The binder covers a patch of a DUF1636 domain-containing protein from Alphaproteobacteria, made up of a helix face, a neighbouring strand and the loops around them. All structures and binding outcomes here are computed, not measured.

Target: MHTTLSICITCGMKQRDEQGNKLPNPESEKLAAATTTLLADTDIKVRLVRCISICDTPIAWALQHPQKHTSSFAPATTAEDLAATARAYHASPASKLPKKDMPPAIAPTIISRIPPTE

Starting binder, a nanobody (VHH): QVQLVESGGGLVQAGGSLRLSCGASGTSGRILNHGWYRQASGKQRELVASIDSDGRTLYADSVKGRFTISRDNAKNTVYLQMNSLKPEDTAVYYCKALIFEDYGTYDYWGQGTQVTVSS

Computed backbone of the complex, before any changes:
């Protein structure tokens, strides 16, 4: 079972391509690239996903594991903060990561924490 | 179809050097990150070094100061310079790339190249 860090690729974009899809946000790509590198020694998966409907506070991101609360955040801060939060989430025995174990800039950005379905 | 091809592996005496290369072909996507991983016989695959498109790197502690990852953005090629090799560095070395394409991210792995360091 894997921890997944998802970063919204379309967050904050207004322009669309010929098929009506929002254009990719270059800042989301940079954030994903940097975060992936910082987590390369782990099995935490970093991915870019289409909008998770938190468009007013770009860039939205989330942490998921099948046995833990899905936690969503906006806005993203630094790749260093995202990576540190992901490591703490991944290593924590708790289903919901305590705010004291997050970088200070991350805790105020929590949008939701959804219990696992199982 | 995306292919990653490693080259530069082989047999070398302890204290020697090797340079690994990994070329990517078959993609129009953007390569966000490259990595070198290794797997010794009977062990789990582990990170050696990783680099993103802006040049940010991460190294395993066991290789810091001896190995250097670099990339040639124009050629979609990543390199691993391995100096001061030890028998403990003996493993199959795998190239990995995270590629953004079609609004998704995908991991691709090479087939691996053997590095053997003799005493």
């Amino acid at each position: 079972m894997h921890t997944t860090l998802s970063i919204c690729i379309t967050c904050g974009m207004k322009q669309r391509d010929e098929q009506g899809n929002k254009l990719p946000n270059p800042e989301s790509e940079k954030l994903a690239a940097a975060t992936t590198t910082l987590l390369a020694d782990t099995d935490i998966k970093v991915r870019l996903v289409r909008c998770i409907s938190i468009c007013d506070t770009p860039i939205a991101w989330a942490l998921q594991h099948p046995q833990k609360h899905t936690s969503s955040f906006a806005p993203a801060t630094t790749a260093e903060d995202l990576a540190a939060t992901a490591r703490a989430y991944h290593a924590s025995p708790a289903s919901k990561l305590p705010k004291k174990d997050m970088p200070p800039a991350i805790a105020p950005t929590i949008i939701s924490r959804i219990p696992p379905t199982e | 179809q995306v292919q990653l091809v490693e080259s530069g592996g082989g047999l070398v005496q302890a204290g020697g050097s090797l340079r690994l290369s990994c070329g990517a072909s078959g993609t129009s996507g953007r390569i966000l990150n490259h990595g070198w991983y290794r797997q010794a016989s009977g062990k789990q695959r582990e990170l050696v070094a990783s680099i993103d498109s802006d040049g940010r790197t991460l190294y395993a502690d066991s290789v810091k100061g001896r190995f250097t990852i670099s990339r040639d953005n124009a050629k979609n090629t990543v390199y691993l310079q391995m100096n001061s090799l030890k028998p403990e560095d003996t493993a199959v070395y795998y190239c990995k790339a995270l590629i953004f394409e079609d609004y998704g991210t995908y991991d691709y792995w090479g087939q691996g190249t053997q590095v053997t360091v003799s005493s």

Numbering is sequential along each chain and follows no antibody scheme. At the start, the binder's CDR1 and CDR2 lie along the target helix spanning E29 to L38, with salt bridges from binder R30 to target E29 and from binder R56 to target E80. Framework residues Y37 and L47 meet the target loop at A40 and D41, while CDR3 reaches the target strand around L48 and the loops holding I9 and P24. Each step edits the incumbent, the best design so far.

## Step 1: G104Y

The CDR3 edit G104Y is predicted to strengthen binding. Glycine only grazes target L48, whereas tyrosine packs against target R50. An aromatic ring suits arginine's long stem and flat charged tip, which plausibly explains the gain. This design becomes the incumbent.

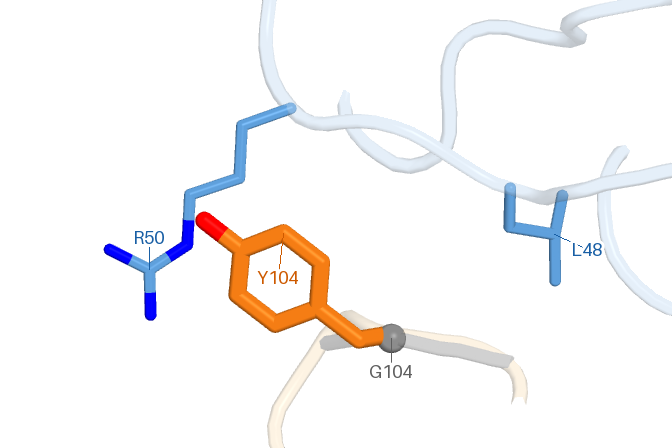
G104Y beside target L48 and R50, with the old side chain gray, the new one orange and target residues blue. Only one of the repeated predictions is pictured each time, with dashes for its possible hydrogen bonds; a bond that most other predictions lack is treated as absent in the text.

## Step 2: N33A/L98Y/D102Y

With N33A/L98Y/D102Y, the binder likely ranks far below the incumbent. Before the edits, N33 in CDR1 hydrogen-bonds to target T37 and, like L98 in CDR3, rests on target T36. D102 in CDR3 has no lasting partner. The variant cannot be placed reliably on the target, so its contacts cannot single out a cause, and it is dropped.

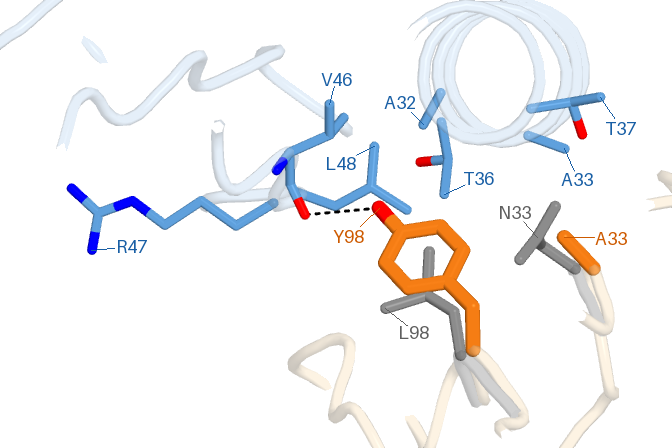
L98Y and N33A with target A32, A33, T36, T37 and V46 to L48.

## Step 3: N33A/D54E/L98Y

With N33A/D54E/L98Y, the binder is expected to bind more tightly. Where leucine reached only target T36, Y98 packs on target A32, T36 and V46 and hydrogen-bonds to the V46 backbone, linking helix and strand. Binder A33 gives up its predecessor's hydrogen bond to target T37, while binder S50 gains one to that residue's backbone. E54 in CDR2, like the aspartate before it, just brushes target K30.

The tyrosine is an attractive explanation, but no edit is isolated. Since step 2 shares two of these edits, D102Y becomes the suspect there. All three edits are carried forward.

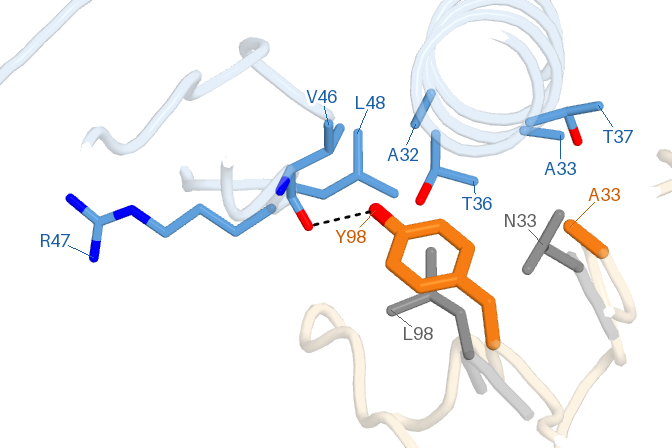
L98Y and N33A with target A32, A33, T36, T37 and V46 to L48.

## Step 4: F100L/D102Y

F100L/D102Y renders the binder neither more nor less potent in the prediction. F100 in CDR3 sits among target I9, P24, E29 and L48, and leucine keeps all of these but P24. Y102 makes only glancing contact with target I9. The largely nonpolar patch appears to remain covered, and the incumbent stays.

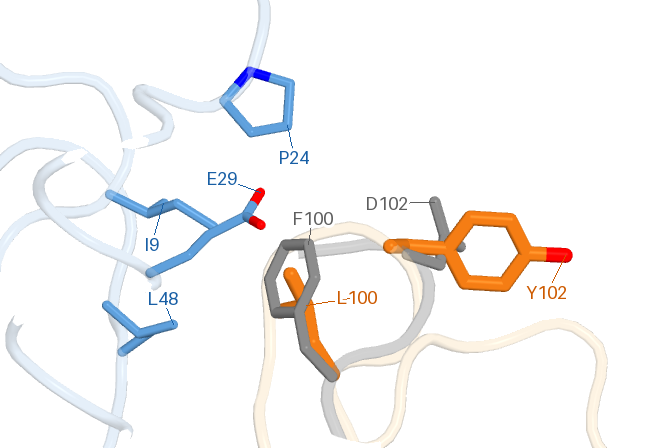
F100L and D102Y with target I9, P24, E29 and L48.

## Step 5: F100L

F100L alone is predicted to be binding-neutral. Leucine again packs on target I9, E29 and L48 and lets go of P24. This suggests that the site needs hydrophobic bulk but not necessarily a ring. The incumbent keeps F100.

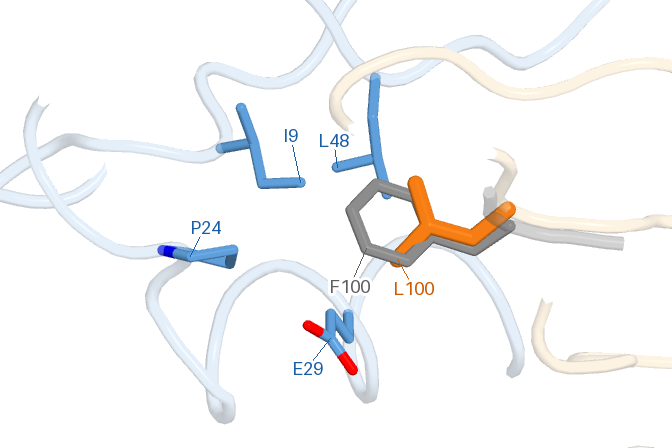
F100L with target I9, P24, E29 and L48.

## Step 6: D102Y

The CDR3 edit D102Y is predicted to weaken binding sharply. Neither side chain holds a steady contact with the target, but the neighbouring binder Y103 loses its packing on target T10 and K22. The effect may be indirect, through the shape of the loop. It fits step 2, yet the same edit is tolerated alongside L100 in step 4, a dependence the contacts do not explain. D102 stays.

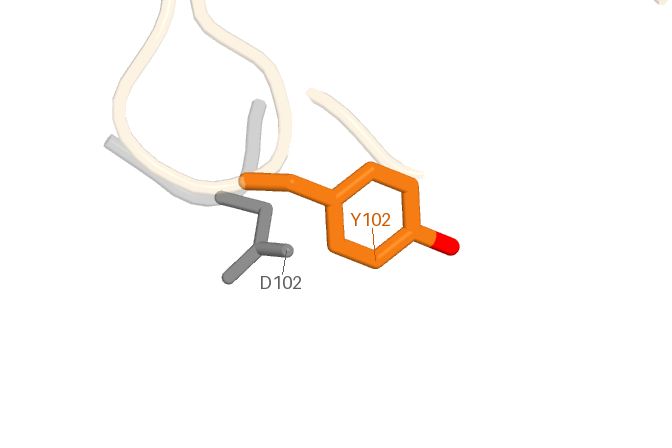
D102Y, with no target residue near enough to be drawn.

## Step 7: F100N

With F100N, the binder likely ranks well beneath the incumbent. No dependable pose emerges to replace phenylalanine's packing on target I9, P24, E29 and L48. Leucine is tolerated and is close to asparagine in size, so polarity is the probable trouble: an amide is a poor partner for isoleucine and leucine. F100 stays.

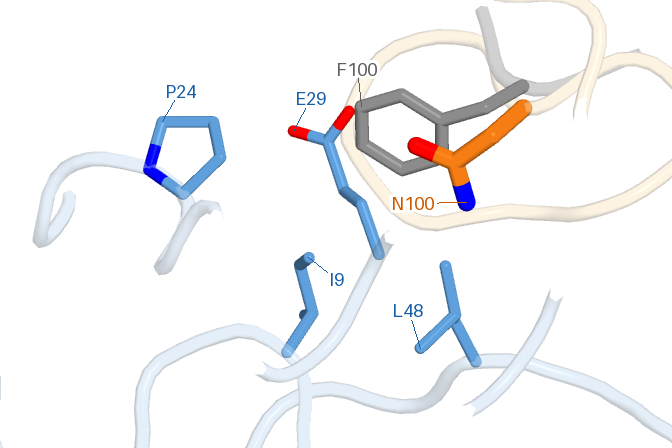
F100N, laid onto the earlier design's pose, with target I9, P24, E29 and L48.

## Step 8: E54L/Y98W

With E54L/Y98W, the binder is expected to bind much less tightly. The edits remove an acid near target K30 and the hydroxyl with which Y98 can bond to the target V46 backbone. The new pose is uncertain. Tryptophan may be too broad to fit between helix and strand, but either edit could be responsible, and neither is kept.

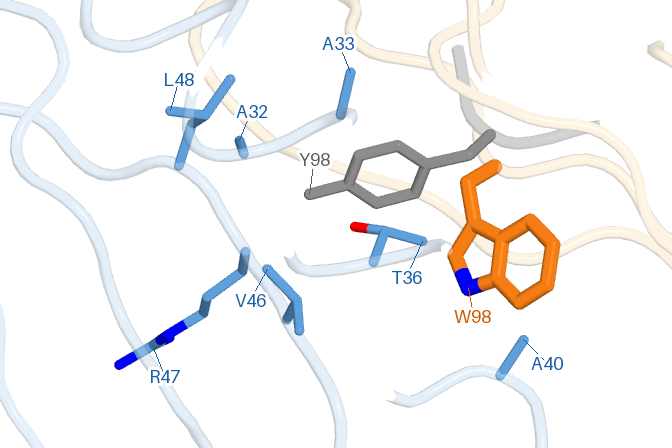
Y98W with target A32, A33, T36, A40 and V46 to L48.

## Step 9: L58K

L58K renders the binder far less potent in the prediction. In the incumbent, this CDR2 leucine packs on target L38 and D41, while the lysine variant has no trustworthy pose. Pairing with D41 might seem possible, but losing a nonpolar partner for L38 apparently matters more. L58 stays.

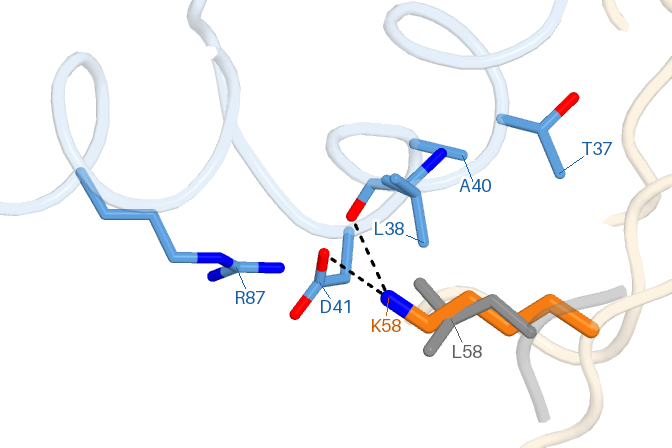
L58K with target T37, L38, A40, D41 and R87.

## Step 10: S50A/S53T

S50A/S53T is a predicted gain for binding. In CDR2, A50 still packs on target T37 but lacks serine's hydrogen bond to its backbone. T53, like S53, only skims target A33. That hydrogen bond is evidently dispensable here, though the contacts do not explain the gain or show which edit supplies it. Both join the incumbent.

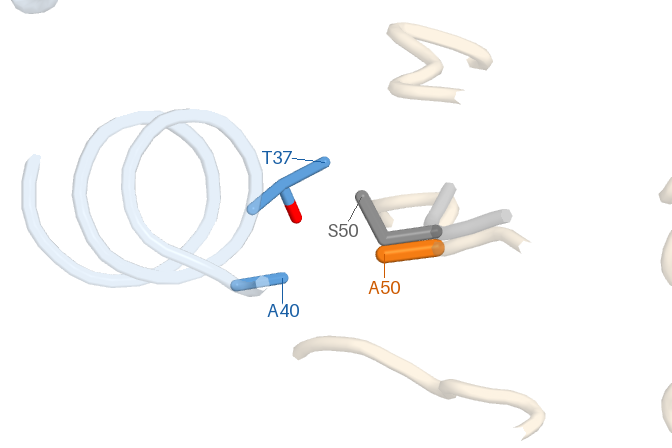
S50A with target T37 and A40.

## Step 11: L32Y

The CDR1 edit L32Y is predicted to weaken binding greatly. Tyrosine keeps leucine's contact with target A33 and adds target T36. However, binder Y98 loses its packing on target A32 and V46, along with its backbone hydrogen bond. The two tyrosines seem to compete for space, so a new contact comes at the cost of a better set. L32 stays.

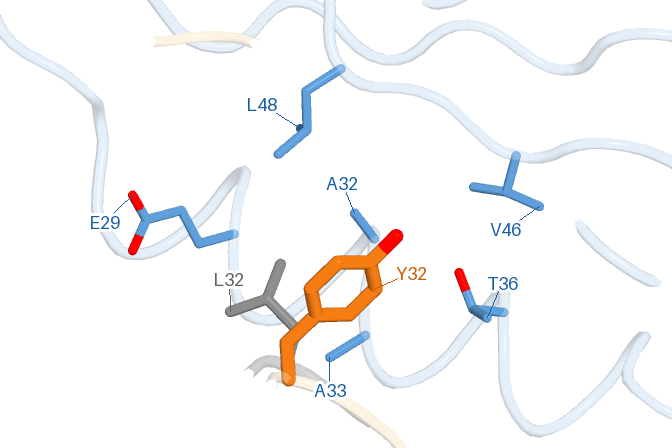
L32Y with target E29, A32, A33, T36, V46 and L48.

## Step 12: A33R/Y98D

With A33R/Y98D, the binder likely ranks far behind the incumbent. Binder A33 lies lightly against target A33, T36 and T37, and Y98 spans target A32, T36 and V46. Both become charged opposite an uncharged surface, and no convincing pose results. Crowding by arginine and loss of the ring are both plausible causes. Neither edit is kept.

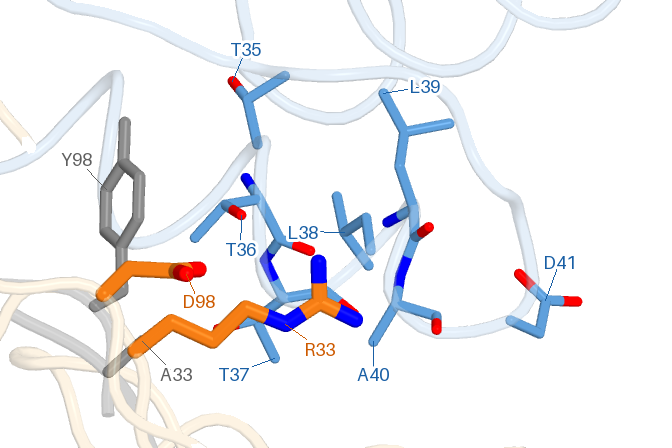
Y98D and A33R, laid onto the earlier design's pose, with target T35 to D41.

## Step 13: R56Y/F100L

With R56Y/F100L, the binder is expected to bind less tightly. R56 in CDR2 packs on target A34 and L38 and forms a salt bridge with target E80, whereas Y56 merely grazes target T37. L100 holds target I9 and E29 but not P24 or L48, and binder Y104 picks up target V49. Because F100L was neutral on an earlier incumbent, losing the arginine is the likelier cause, although it is not isolated. The incumbent stands.

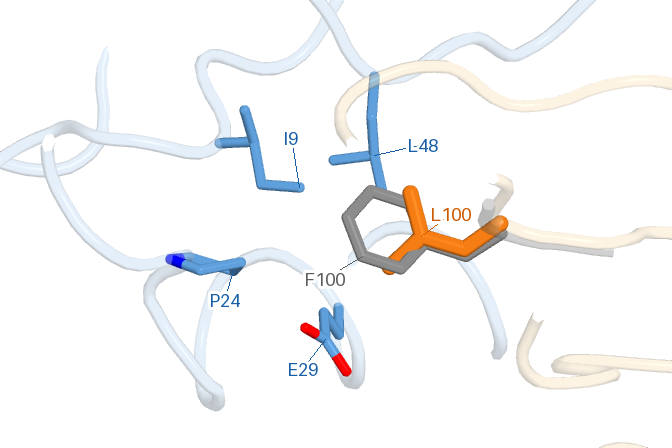
F100L with target I9, P24, E29 and L48.

## Step 14: L58S/Y98S

L58S/Y98S renders the binder much less potent in the prediction. Small polar side chains replace the leucine on target L38 and D41 and the tyrosine on target A32, T36 and V46. The variant has no reliable placement. Serine is probably too short to fill either site, but the two effects cannot be separated, and the pair is discarded.

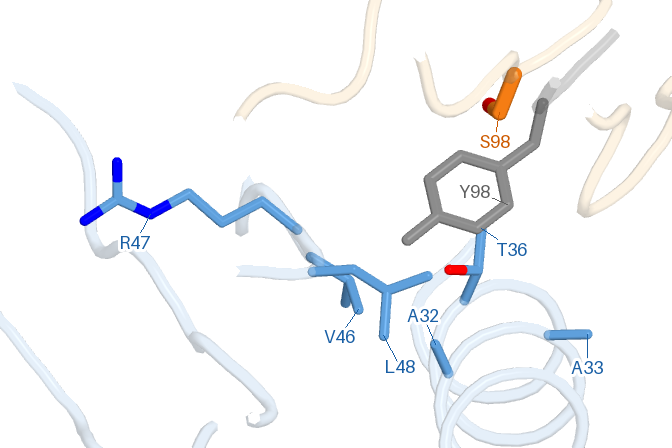
Y98S with target A32, A33, T36 and V46 to L48.

## Step 15: D52F

D52F is a large predicted loss for binding. In CDR2, aspartate packs on target A33, and phenylalanine extends this to target A34 and T37. Elsewhere the fit shifts: binder L32 moves from target A33 to E29, binder Y37 switches its backbone hydrogen bond from target A40 to T37, and binder L47 leaves target A40. The ring may be pushing the binder out of position on the helix. D52 stays.

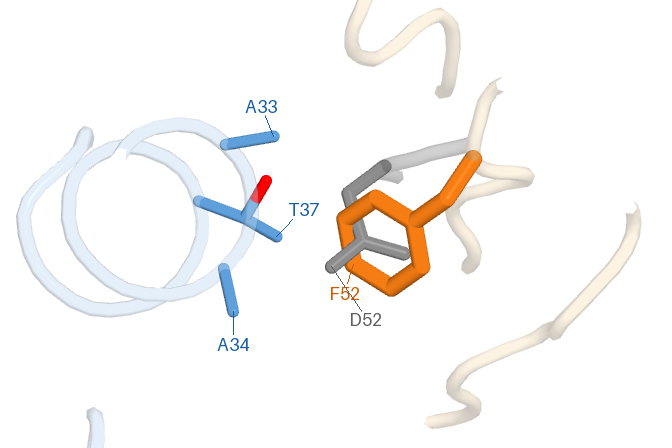
D52F with target A33, A34 and T37.

## Step 16: A50T

The CDR2 edit A50T is predicted to weaken binding severely. Threonine retains target T37 and adds A40, but binder R56 and L58 both lose target L38, and L58 also loses target D41. Serine and alanine both fit at this position, so threonine's extra branch may be wedging CDR2 away. A50 stays.

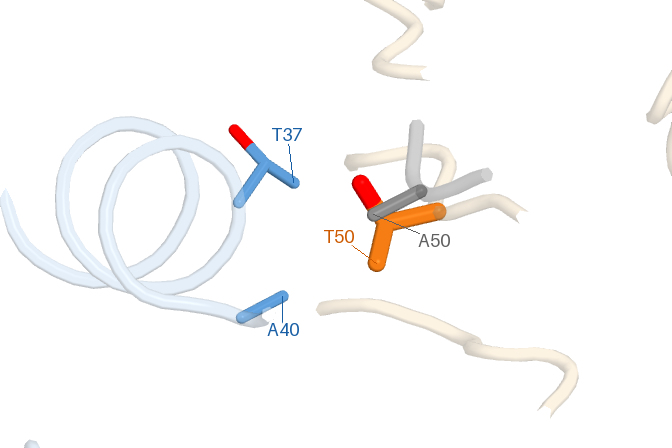
A50T with target T37 and A40.

## Step 17: L58D

With L58D, the binder likely ranks a long way below the incumbent. Leucine's packing on target L38 and D41 gives way to faint contact with target T37 and L38. Repulsion from D41 may contribute, but lysine also fares badly here, so the common cause is more probably the loss of a hydrophobic side chain. L58 stays.

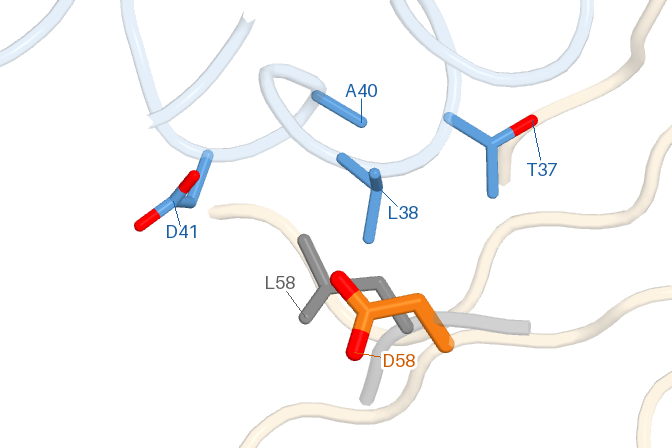
L58D with target T37, L38, A40 and D41.

## Step 18: Y98T/Y103L/T105S

With Y98T/Y103L/T105S, the binder is expected to bind far less tightly. All three edits lie in CDR3. T98 retains only target T36. Y103 packs on target I9, T10, K22, P24 and R50 and bonds to the K22 backbone, but leucine keeps just R50. T105 packs on target L48 and bonds to its backbone, whereas serine bonds to the target V46 backbone instead. The smaller side chains appear to loosen the loop's hold broadly, with no single edit isolated. None is kept.

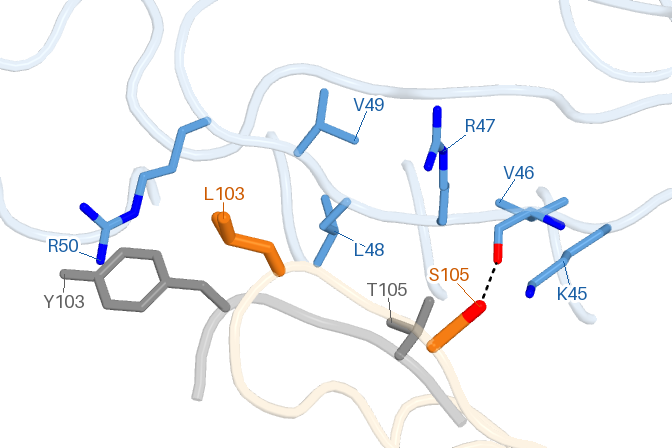
Y103L and T105S, with the old binder laid onto the new pose, beside target K45 to R50.

## The resulting design

The best design is the one from step 10, carrying N33A/S50A/S53T/D54E/L98Y/G104Y. It is predicted to bind far better than the start, with a confidently modelled interface. In that model, binder E54 forms a salt bridge with target K30, while the contact between binder Y104 and target R50 is no longer prominent.

Final binder: QVQLVESGGGLVQAGGSLRLSCGASGTSGRILAHGWYRQASGKQRELVAAIDTEGRTLYADSVKGRFTISRDNAKNTVYLQMNSLKPEDTAVYYCKAYIFEDYYTYDYWGQGTQVTVSS

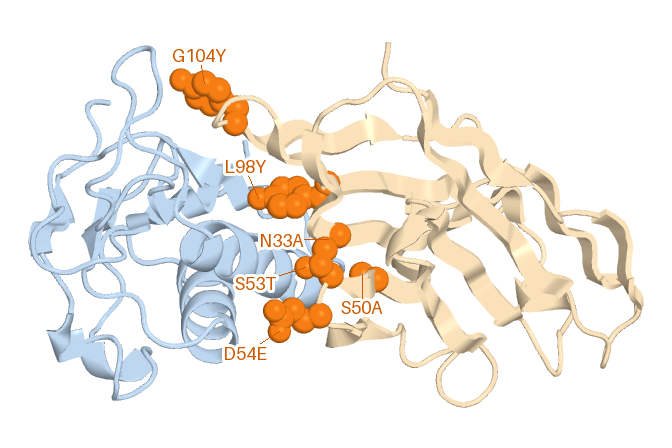
The whole final complex, with the target pale blue, the binder pale orange and side chains that differ from the start as orange spheres.

## What this target wants

The predictions favor a CDR3 that grips the target's strand and loops. Binder Y98 links helix to strand, Y103 spreads across the loops, and both join T105 in hydrogen-bonding to target backbone, though these residues are edited only in combinations. Position 100 needs a hydrophobic side chain, phenylalanine or leucine, against target I9 and L48. Tyrosine is preferred to glycine at 104.

Along the helix, the predictions favor a close fit: small residues at binder 33 and 50, leucine at 32, aspartate at 52, and leucine at 58 against target L38. Framework Y37 and L47 hold the target's A40 loop. Charge is best placed where it has a partner, with binder R30, E54 and R56 facing target E29, K30 and E80.

They disfavor aromatic rings at binder 32 and 52, threonine at 50, charge at 58, asparagine at 100, and tyrosine at 102 while F100 is present. On this surface, added bulk that makes a new contact often displaces a more useful one nearby.